The target is a pentapeptide repeat-containing protein from Eubacteriales, and the sequence shown may be one domain of it. The binder is a 73-residue minibinder.

Target sequence: MTLEQDIQFALEHDEAIEYKQYENEILADIAIENIEFESVVLTNCKFMNCNFERVSFYHTQLNHCEFANCNFSEGYFKHVQWIDCKGDGADFSQSSFMNITIENGSYFCTNFTETLWDDASIQNANMSNAFMPESKFKRFSVVNTNLEKVDFFKTSLKGIDVSTCNIAGITVSENFNEIKGIQIDALQAADIAQLVGVKIK

Starting binder sequence: MKLSKKILEALKELEEANKLPDEEAEAKNKELYRKAFIAVFDEMSDEEDEELLEEVADIIHEKRQEVRRRVRR

In silico complex, binder last:
């Protein structure tokens, strides 16, 4: 059964898609609001202009998937792994992430506005130019990740170790509360100095 | 490990809202759902039991899904 057929069946019967594996599926211009995925593996699947608003993913893995510019707003993601994915420009605004992993891949200009993150790990990813204002973290780890020019307006980075990340050009509020308690490498002191208005020649 | 009064009040508001007729329940749930989640993140410390946070988050999410499935049908 194709992913699209299983989605249609799940919506018609008000059921989750459970214990399925999909490979090399391509979906375009599909509106799939309120769909639930439980213990699903998606490999090399491509989603173009898809609307997964209010999607729920449980115990689900996405490997080498593309979902650039797709709508995942107001989603609920619990025990989810994104591995080698391309989510550039995707909209995850107002989503909740519980026990999730993002490994490798690109999330350039991805919208994480007003997101909630608990027990989450991001490593070896490109998140440059992402939007992450008004977000909250608990038990959050980010390693070897490009955070250049990320918007952290009203998002506290207290206790978060960004010493292996690129933090040049991040945006914070004028009171700099977001970086209070951030953990950096000594060389990143230059990035912090520039952030507070010091010019480095 | 007891839930704070703010979290319990948010859960009660959400449960009462879900008793409203379909469209009213959905509209009220949308407002209260995020409020409840934010309360959990604001009121529970980083050292608190991770399992309790996940359990409460599931309860909040289930209340949203109950209404959305009801309205979708």
């Amino acid at each position: 059964m194709t992913l699209e057929q299983d989605i249609q069946f799940a919506l018609e019967h008000d059921e989750a898609i459970e214990y399925k594996q999909y490979e090399n599926e391509i979906l375009a211009d599909i509106a799939i609001e309120n769909i639930e995925f439980e213990s699903v593996v998606l490999t090399n699947c491509k989603f173009m202009n898809c609307n997964f608003e209010r999607v729920s993913f449980y115990h689900t893995q996405l490997n080498h998937c593309e979902f650039a510019n797709c709508n995942f707003s107001e989603g609920y993601f619990k025990h989810v792994q994104w591995i080698d994915c391309k989510g550039d420009g995707a909209d995850f605004s107002q989503s909740s992430f519980m026990n999730i992993t993002i490994e490798n891949g690109s999330y350039f200009c991805t919208n994480f506005t007003e997101t909630l993150w608990d027990d989450a790990s991001i490593q070896n990813a490109n998140m440059s130019n992402a939007f992450m204002p008004e977000s909250k973290f608990k038990r959050f780890s980010v390693v070897n990740t490009n955070l250049e020019k990320v918007d952290f307006f009203k998002t506290s980075l207290k206790g978060i170790d960004v010493s292996t990340c690129n933090i040049a050009g991040i945006t914070v509020s004028e009171n700099f509360n977001e970086i209070k308690g951030i953990q950096i490498d000594a060389l990143q002191a230059a990035d912090i100095a520039q952030l507070v208005g010091v010019k480095i020649k | 490990m007891k839930l704070s009064k703010k979290i319990l009040e948010a859960l009660k508001e959400l449960e009462e809202a879900n008793k409203l007729p379909d469209e009213e329940a959905e509209a009220k749930n949308k407002e209260l759902y995020r409020k409840a989640f934010i309360a959990v993140f604001d009121e529970m410390s980083d050292e608190e039991d991770e399992e309790l946070l996940e359990e409460v988050a599931d309860i909040i999410h289930e209340k949203r899904q109950e209404v959305r499935r009801r309205v979708r049908r």

Every structure and every ranking below is computed; nobody has measured binding here, so read each outcome as a prediction.

The first mutant carries one edit, R72E, near the end of the binder's helix 3. It ranks far worse than the starting design, which stays the running best. In the starting design, R72 forms a salt bridge with the target's D14. The glutamate that replaces it has only loose contact with the target's N34 and R54. The likely reason is charge: an acid cannot pair with D14, and the two would tend to repel. There are losses at a distance too, since the binder's F41 gives up its packing against M98 and its backbone H-bond to K138, and the salt bridge from D46 to K138 disappears.

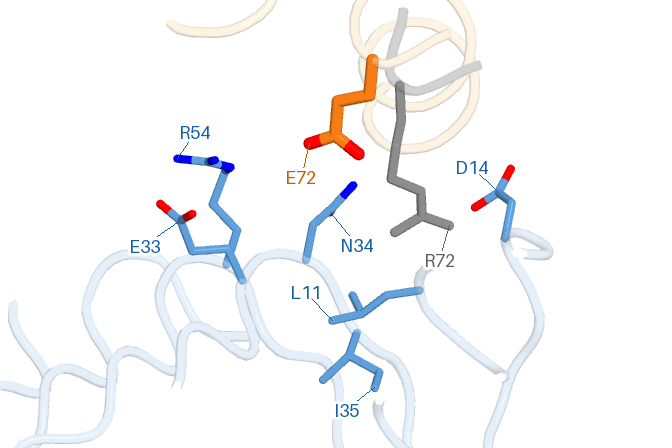
Close-up of R72E, with the old side chain gray, the new one orange, and the target's L11, D14, E33, N34, I35 and R54 in blue. In every panel, a dashed line is a polar contact in that particular model; the discussion ignores those that don't recur across predictions.

The next mutant is D42M/R72M, pairing an edit in helix 2 with another at position 72. It is predicted to bind far worse, and the running best does not change. Before the edits, D42 forms a salt bridge with the target's K136, and R72 holds D14. The model does not place this mutant reliably on the target, so its new contacts cannot be read. What is certain is that methionine has no charge and can replace neither salt bridge, which probably matters. The two edits came together, so the drop cannot be divided between them.

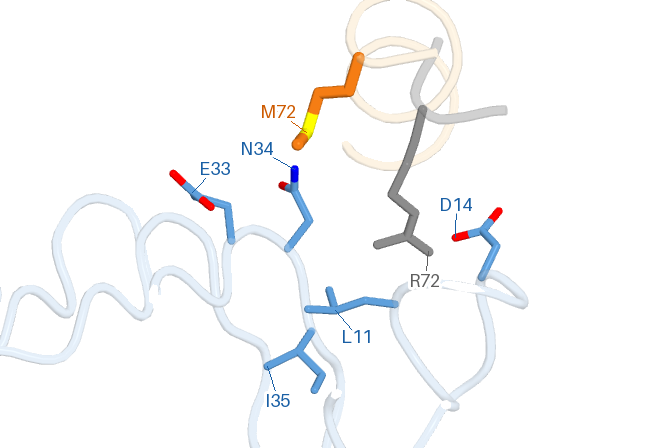
Close-up of R72M, with the target's L11, D14, E33, N34 and I35.

Now take E48N/H61S, one edit in the loop before helix 3 and one within that helix. This mutant is expected to be a far weaker binder and is set aside. E48 has only a loose contact with the target's R139. H61 does much more: it H-bonds to S56 and Y58 and packs against Y58 and Y76. Serine is much smaller than histidine and has no ring, so it may fail to fill that space. This is an inference from size alone, because the mutant's placement is again too uncertain to show what S61 or N48 does.

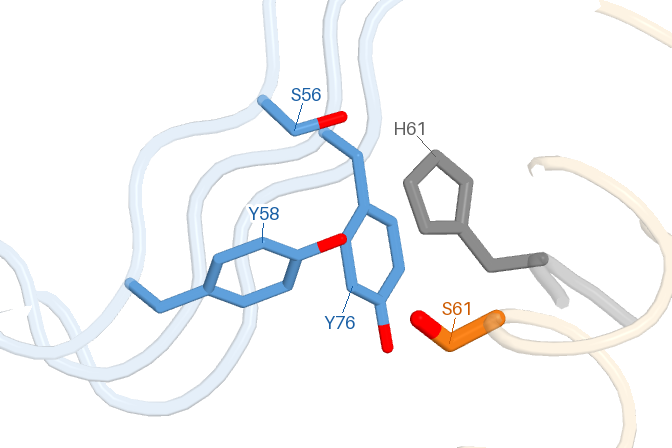
Close-up of H61S, the variant laid onto the earlier design's pose, with the target's S56, Y58 and Y76.

R34K/R69M edits helix 2 and helix 3 together. It ranks far worse than the running best. R34 sits in a polar pocket, where its side chain H-bonds to S96 and to the backbone of Q94 and E114 while packing on Q94 and L116. R69 forms a salt bridge with E36. Lysine keeps the positive charge of arginine but has fewer groups for H-bonding, so it may not satisfy all those partners at once. Methionine, for its part, cannot pair with E36. No trustworthy pose is available to show which loss counts for more.

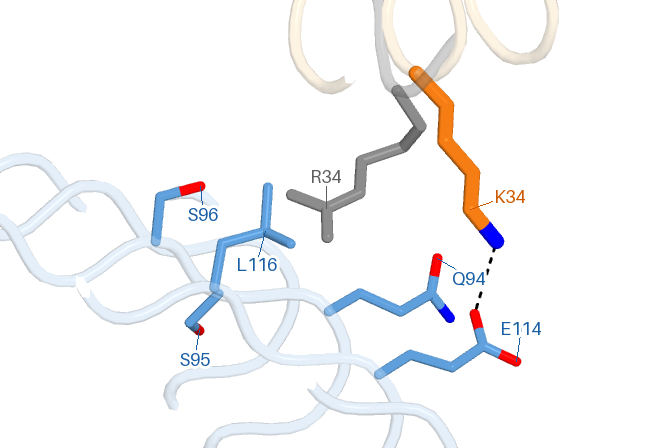
Close-up of R34K, with the target's Q94, S95, S96, E114 and L116.

F37Y/E54Y places two tyrosines, one in helix 2 and one in helix 3. The mutant ranks worse, though not by the widest margin, and is not adopted. F37 packs on Y76, S96, M98 and L116; Y37 keeps only Y76. At position 54, the glutamate's salt bridge with K78 is lost, yet Y54 still packs on K78, adds M98, and H-bonds to D118 and R139. Local gains therefore don't guarantee a better rank. One plausible cost is the removal of a negative charge that had faced K78, but the paired edits leave this open.

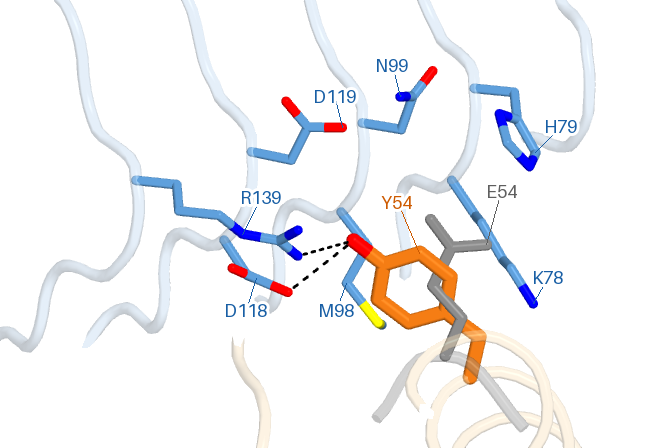
Close-up of E54Y, with the target's K78, H79, M98, N99, D118, D119 and R139.

H61N/R68Y returns to position 61 and adds an edit further along helix 3. This mutant ranks better and becomes the running best, so both edits are carried forward. N61 keeps the H-bonds to S56 and Y58 and the packing on Y76, giving up only the packing on Y58. R68 had H-bonded to N34 and to the backbone of R54, but its positive charge also lay close to R54's. Y68 drops those H-bonds and still packs on both residues. Relief from that like-charge contact may help, although the trial does not separate the two edits.

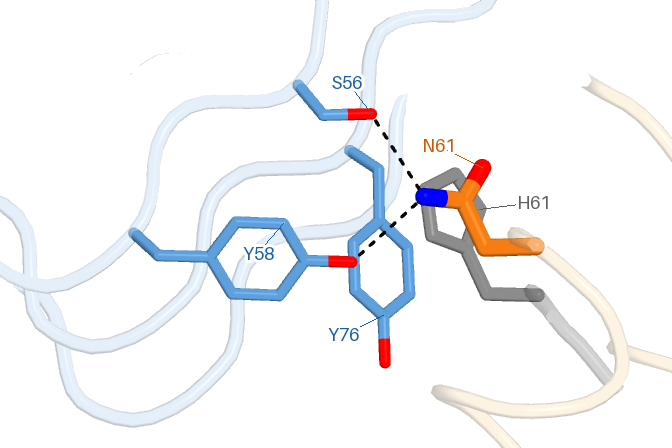
Close-up of H61N, with the target's S56, Y58 and Y76.

S45V is a single edit in the loop after helix 2. The result is roughly a tie with the running best, so the edit is not kept. S45 makes a backbone H-bond to the target's R139; V45 instead packs on K138. Nearby, F41 and D42 each lose a backbone H-bond to K138. The new nonpolar contact may offset what is lost, which would fit a level result.

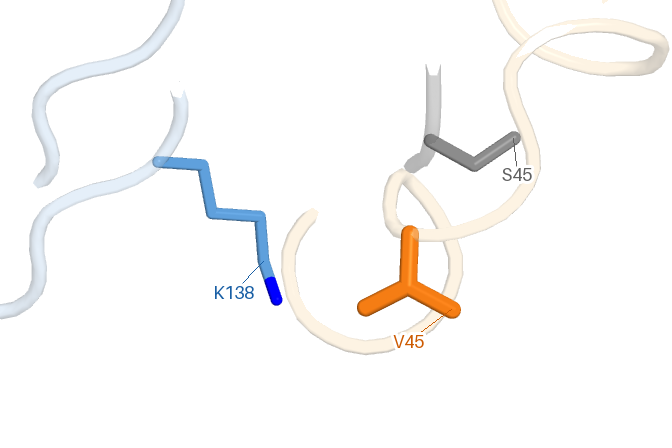
Close-up of S45V, with the target's K138.

E26I lies near the start of helix 2. It is predicted to bind better than the running best and takes its place. Neither the glutamate nor the isoleucine has a lasting contact with the target, and the only change recorded elsewhere is that F41 no longer packs on F137. The contacts do not explain this gain. Since the edit was made alone, the improvement does belong to it, but the cause remains unknown.

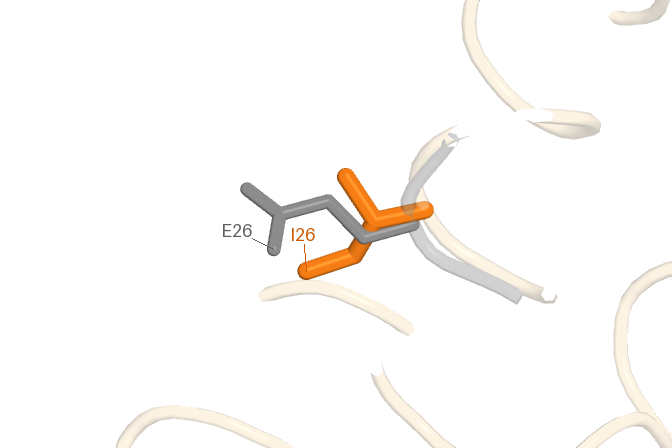
Close-up of E26I, where no target residue is close enough to be drawn.

S45V/E55K tries valine at 45 again, now with a charge reversal in helix 3. The mutant comes out about level, and the running best stands. S45 has a loose contact with R139 and E55 a loose one with K78; neither replacement keeps any steady contact. D42 and M44 lose their backbone H-bonds to K138, and D46 loses its salt bridge with R139, while F41 regains F137. On contacts alone one might expect a fall, so the tie goes unexplained.

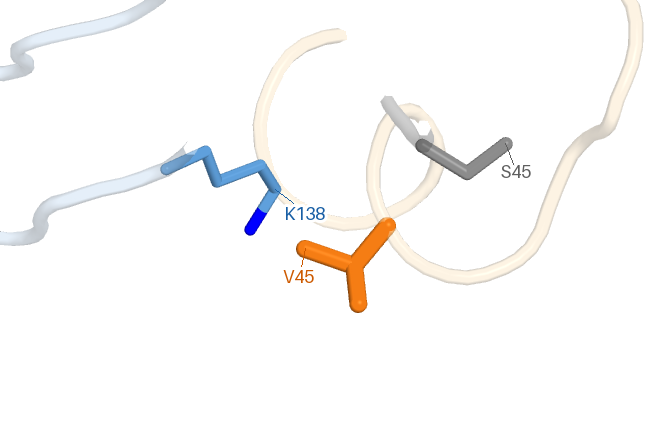
Close-up of S45V, the old binder laid onto the new pose, with the target's K138.

R34S/E50F goes back to the helix 2 arginine and adds an edit in the loop before helix 3. It ranks far worse, and the running best holds. R34 had H-bonded to the backbone of Q94 and E114 and packed on Q94 and L116; S34 has no steady contact at all, plausibly because serine is so much shorter. E50 had a salt bridge with R139 but sat near the like charge of D118. F50 packs on both of those residues. F37 also loses S96, M98 and L116. The aromatic contacts at 50 do not rescue the mutant, though the fall can't be assigned to position 34 alone.

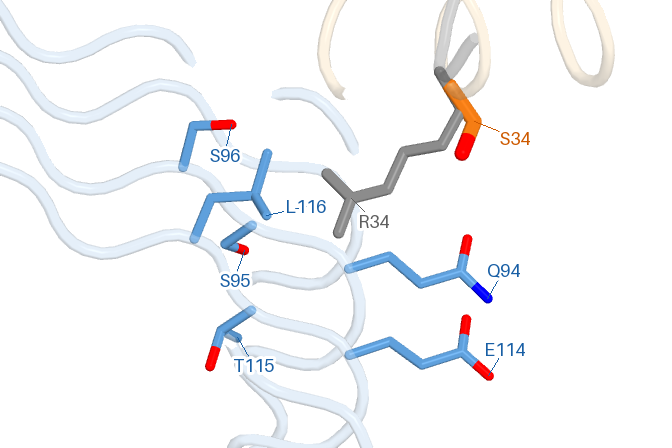
Close-up of R34S, with the target's Q94, S95, S96, E114, T115 and L116.

R34F/N61S tests a large side chain at 34 and serine once more at 61. This too is expected to be a far weaker binder, and nothing is carried forward. F34 packs on Q94, E114 and L116, so the space is not empty, but both H-bonds to the target's backbone are gone. S61 still packs on Y76 without the H-bonds to S56 and Y58. K30 also loses its salt bridge with E74. The likely lesson is that bulk does not replace polar groups here, with both edits sharing the blame.

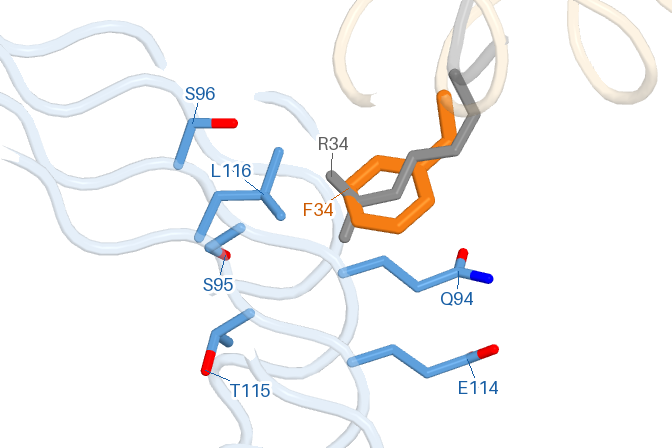
Close-up of R34F, with the target's Q94, S95, S96, E114, T115 and L116.

Q65E/R72Y changes two neighbors on helix 3. The mutant ranks far worse and is dropped. Q65 had H-bonded to N34 and to the backbone of R54; E65 H-bonds to S56 instead and brings its negative charge close to E36. At 72, tyrosine finds no steady contact, and the salt bridge to D14 is gone. An unfavorable charge at 65 and a missing one at 72 both fit the result, and the trial cannot rank them.

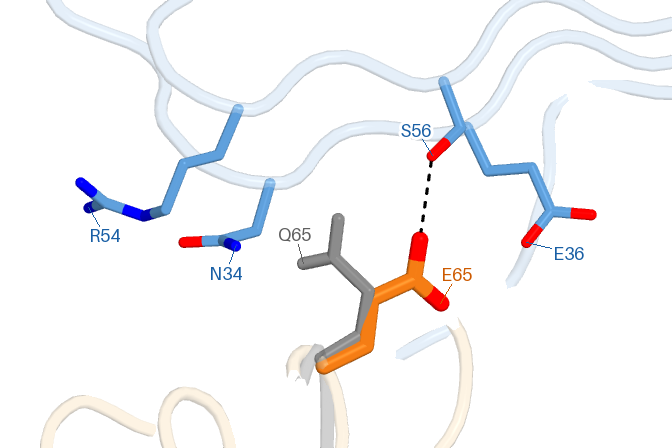
Close-up of Q65E, with the target's N34, E36, R54 and S56.

E50D/R64Q shortens an acid in the loop and neutralizes an arginine in helix 3. It ranks better, becoming the running best with both edits retained. D50 loses the packing and salt bridge E50 had with R139, and also its closeness to D118. Q64 still packs on R54 but no longer H-bonds to the backbone of E74. D46 now pairs with K138 rather than R139. Taking a positive charge away from R54 may be what helps, as it may have at position 68, but the paired edits leave that as a suggestion.

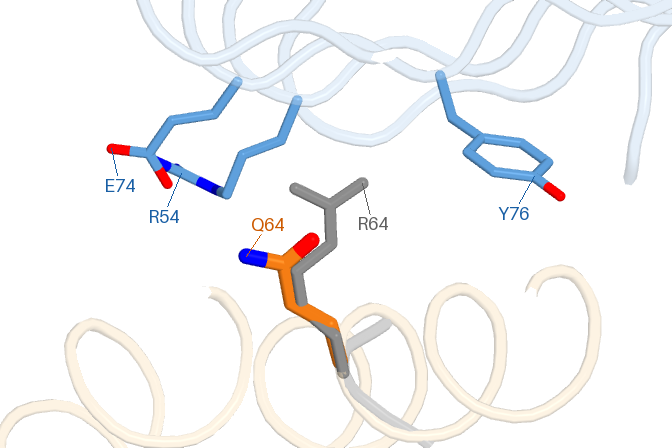
Close-up of R64Q, with the target's R54, E74 and Y76.

S45V is tried alone on this newer background. This time it ranks far worse, and the running best is unchanged. S45 had loose contacts with D118, K138 and R139; V45 keeps only the one with R139. Around it the acids rearrange: D46 loses its salt bridge with K138, D50 takes over from D49 in pairing with R139, and E47 and D50 now lie near D119 and D118. Crowding acids beside acids may cost something, but the contacts hardly account for so large a drop.

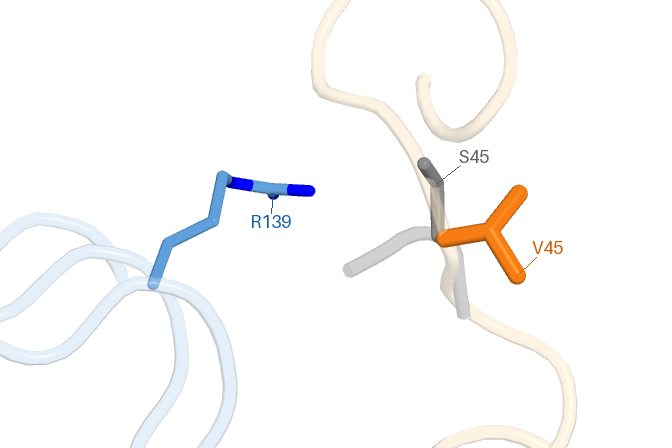
Close-up of S45V, with the target's R139.

L3I/S45V adds a conservative edit near the binder's start to the same valine. The mutant ranks worse, by less than the previous one, and is not adopted. Position 3 has no steady contact with the target before or after. V45 again keeps only its loose contact with R139, while F41 and D42 lose their backbone H-bonds to K138 and D46 its salt bridge there. Those losses may contribute. Why the drop is smaller with I3 present is not something the contacts reveal.

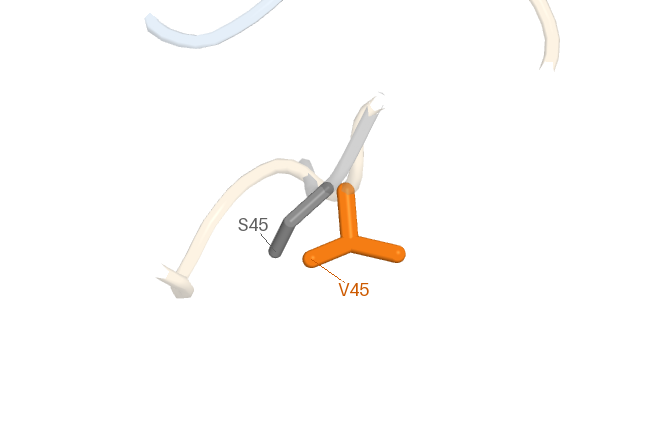
Close-up of S45V, where no target residue is close enough to be drawn.

The overall best is therefore the E50D/R64Q mutant, which also carries H61N, R68Y and E26I. It ranks far better than the starting design, and its predicted interface is a confident one.

Final binder sequence: MKLSKKILEALKELEEANKLPDEEAIAKNKELYRKAFIAVFDEMSDEEDDELLEEVADIINEKQQEVYRRVRR

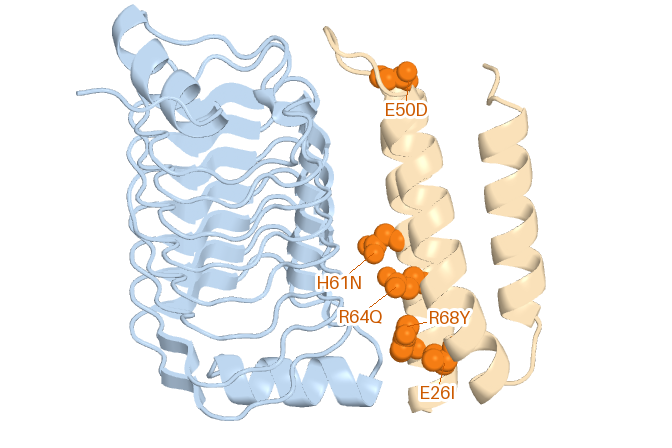
The whole final complex, target pale blue and binder pale orange, with the side chains that differ from the start as orange spheres.

What does this target want from a binder? The predictions favor matching its charges. Near D14 they favor a basic residue at 72: glutamate alone ranks far worse, and methionine and tyrosine do so in company. Facing K136, K138 and R139, the final design sets the acids D42, D46, D49 and E54, and D58 pairs with K78. Of these, only D42 and E54 were edited, each alongside another change, and both mutants lost ground.

Position 34 favors arginine, which can pack and H-bond at once; lysine, serine and phenylalanine all rank far worse, though never tested alone. Position 61 favors a side chain that reaches S56 and Y58, as asparagine does, while serine fails twice in company. Beside R54, the neutral Y68 and Q64 both appear in improved mutants, so extra positive charge there is best avoided. Q65 suits its polar surroundings, and an acid there risks meeting E36.

F41 is the broad nonpolar anchor, packing from L116 to K138, with M44 beside it on M98 and D118. Neither was edited, so their importance is inferred from contacts alone. Valine at 45 never helps and its cost varies with the background, so serine is the safer choice. Finally, I26 improves the rank without touching the target, a reminder that contacts do not tell the whole story.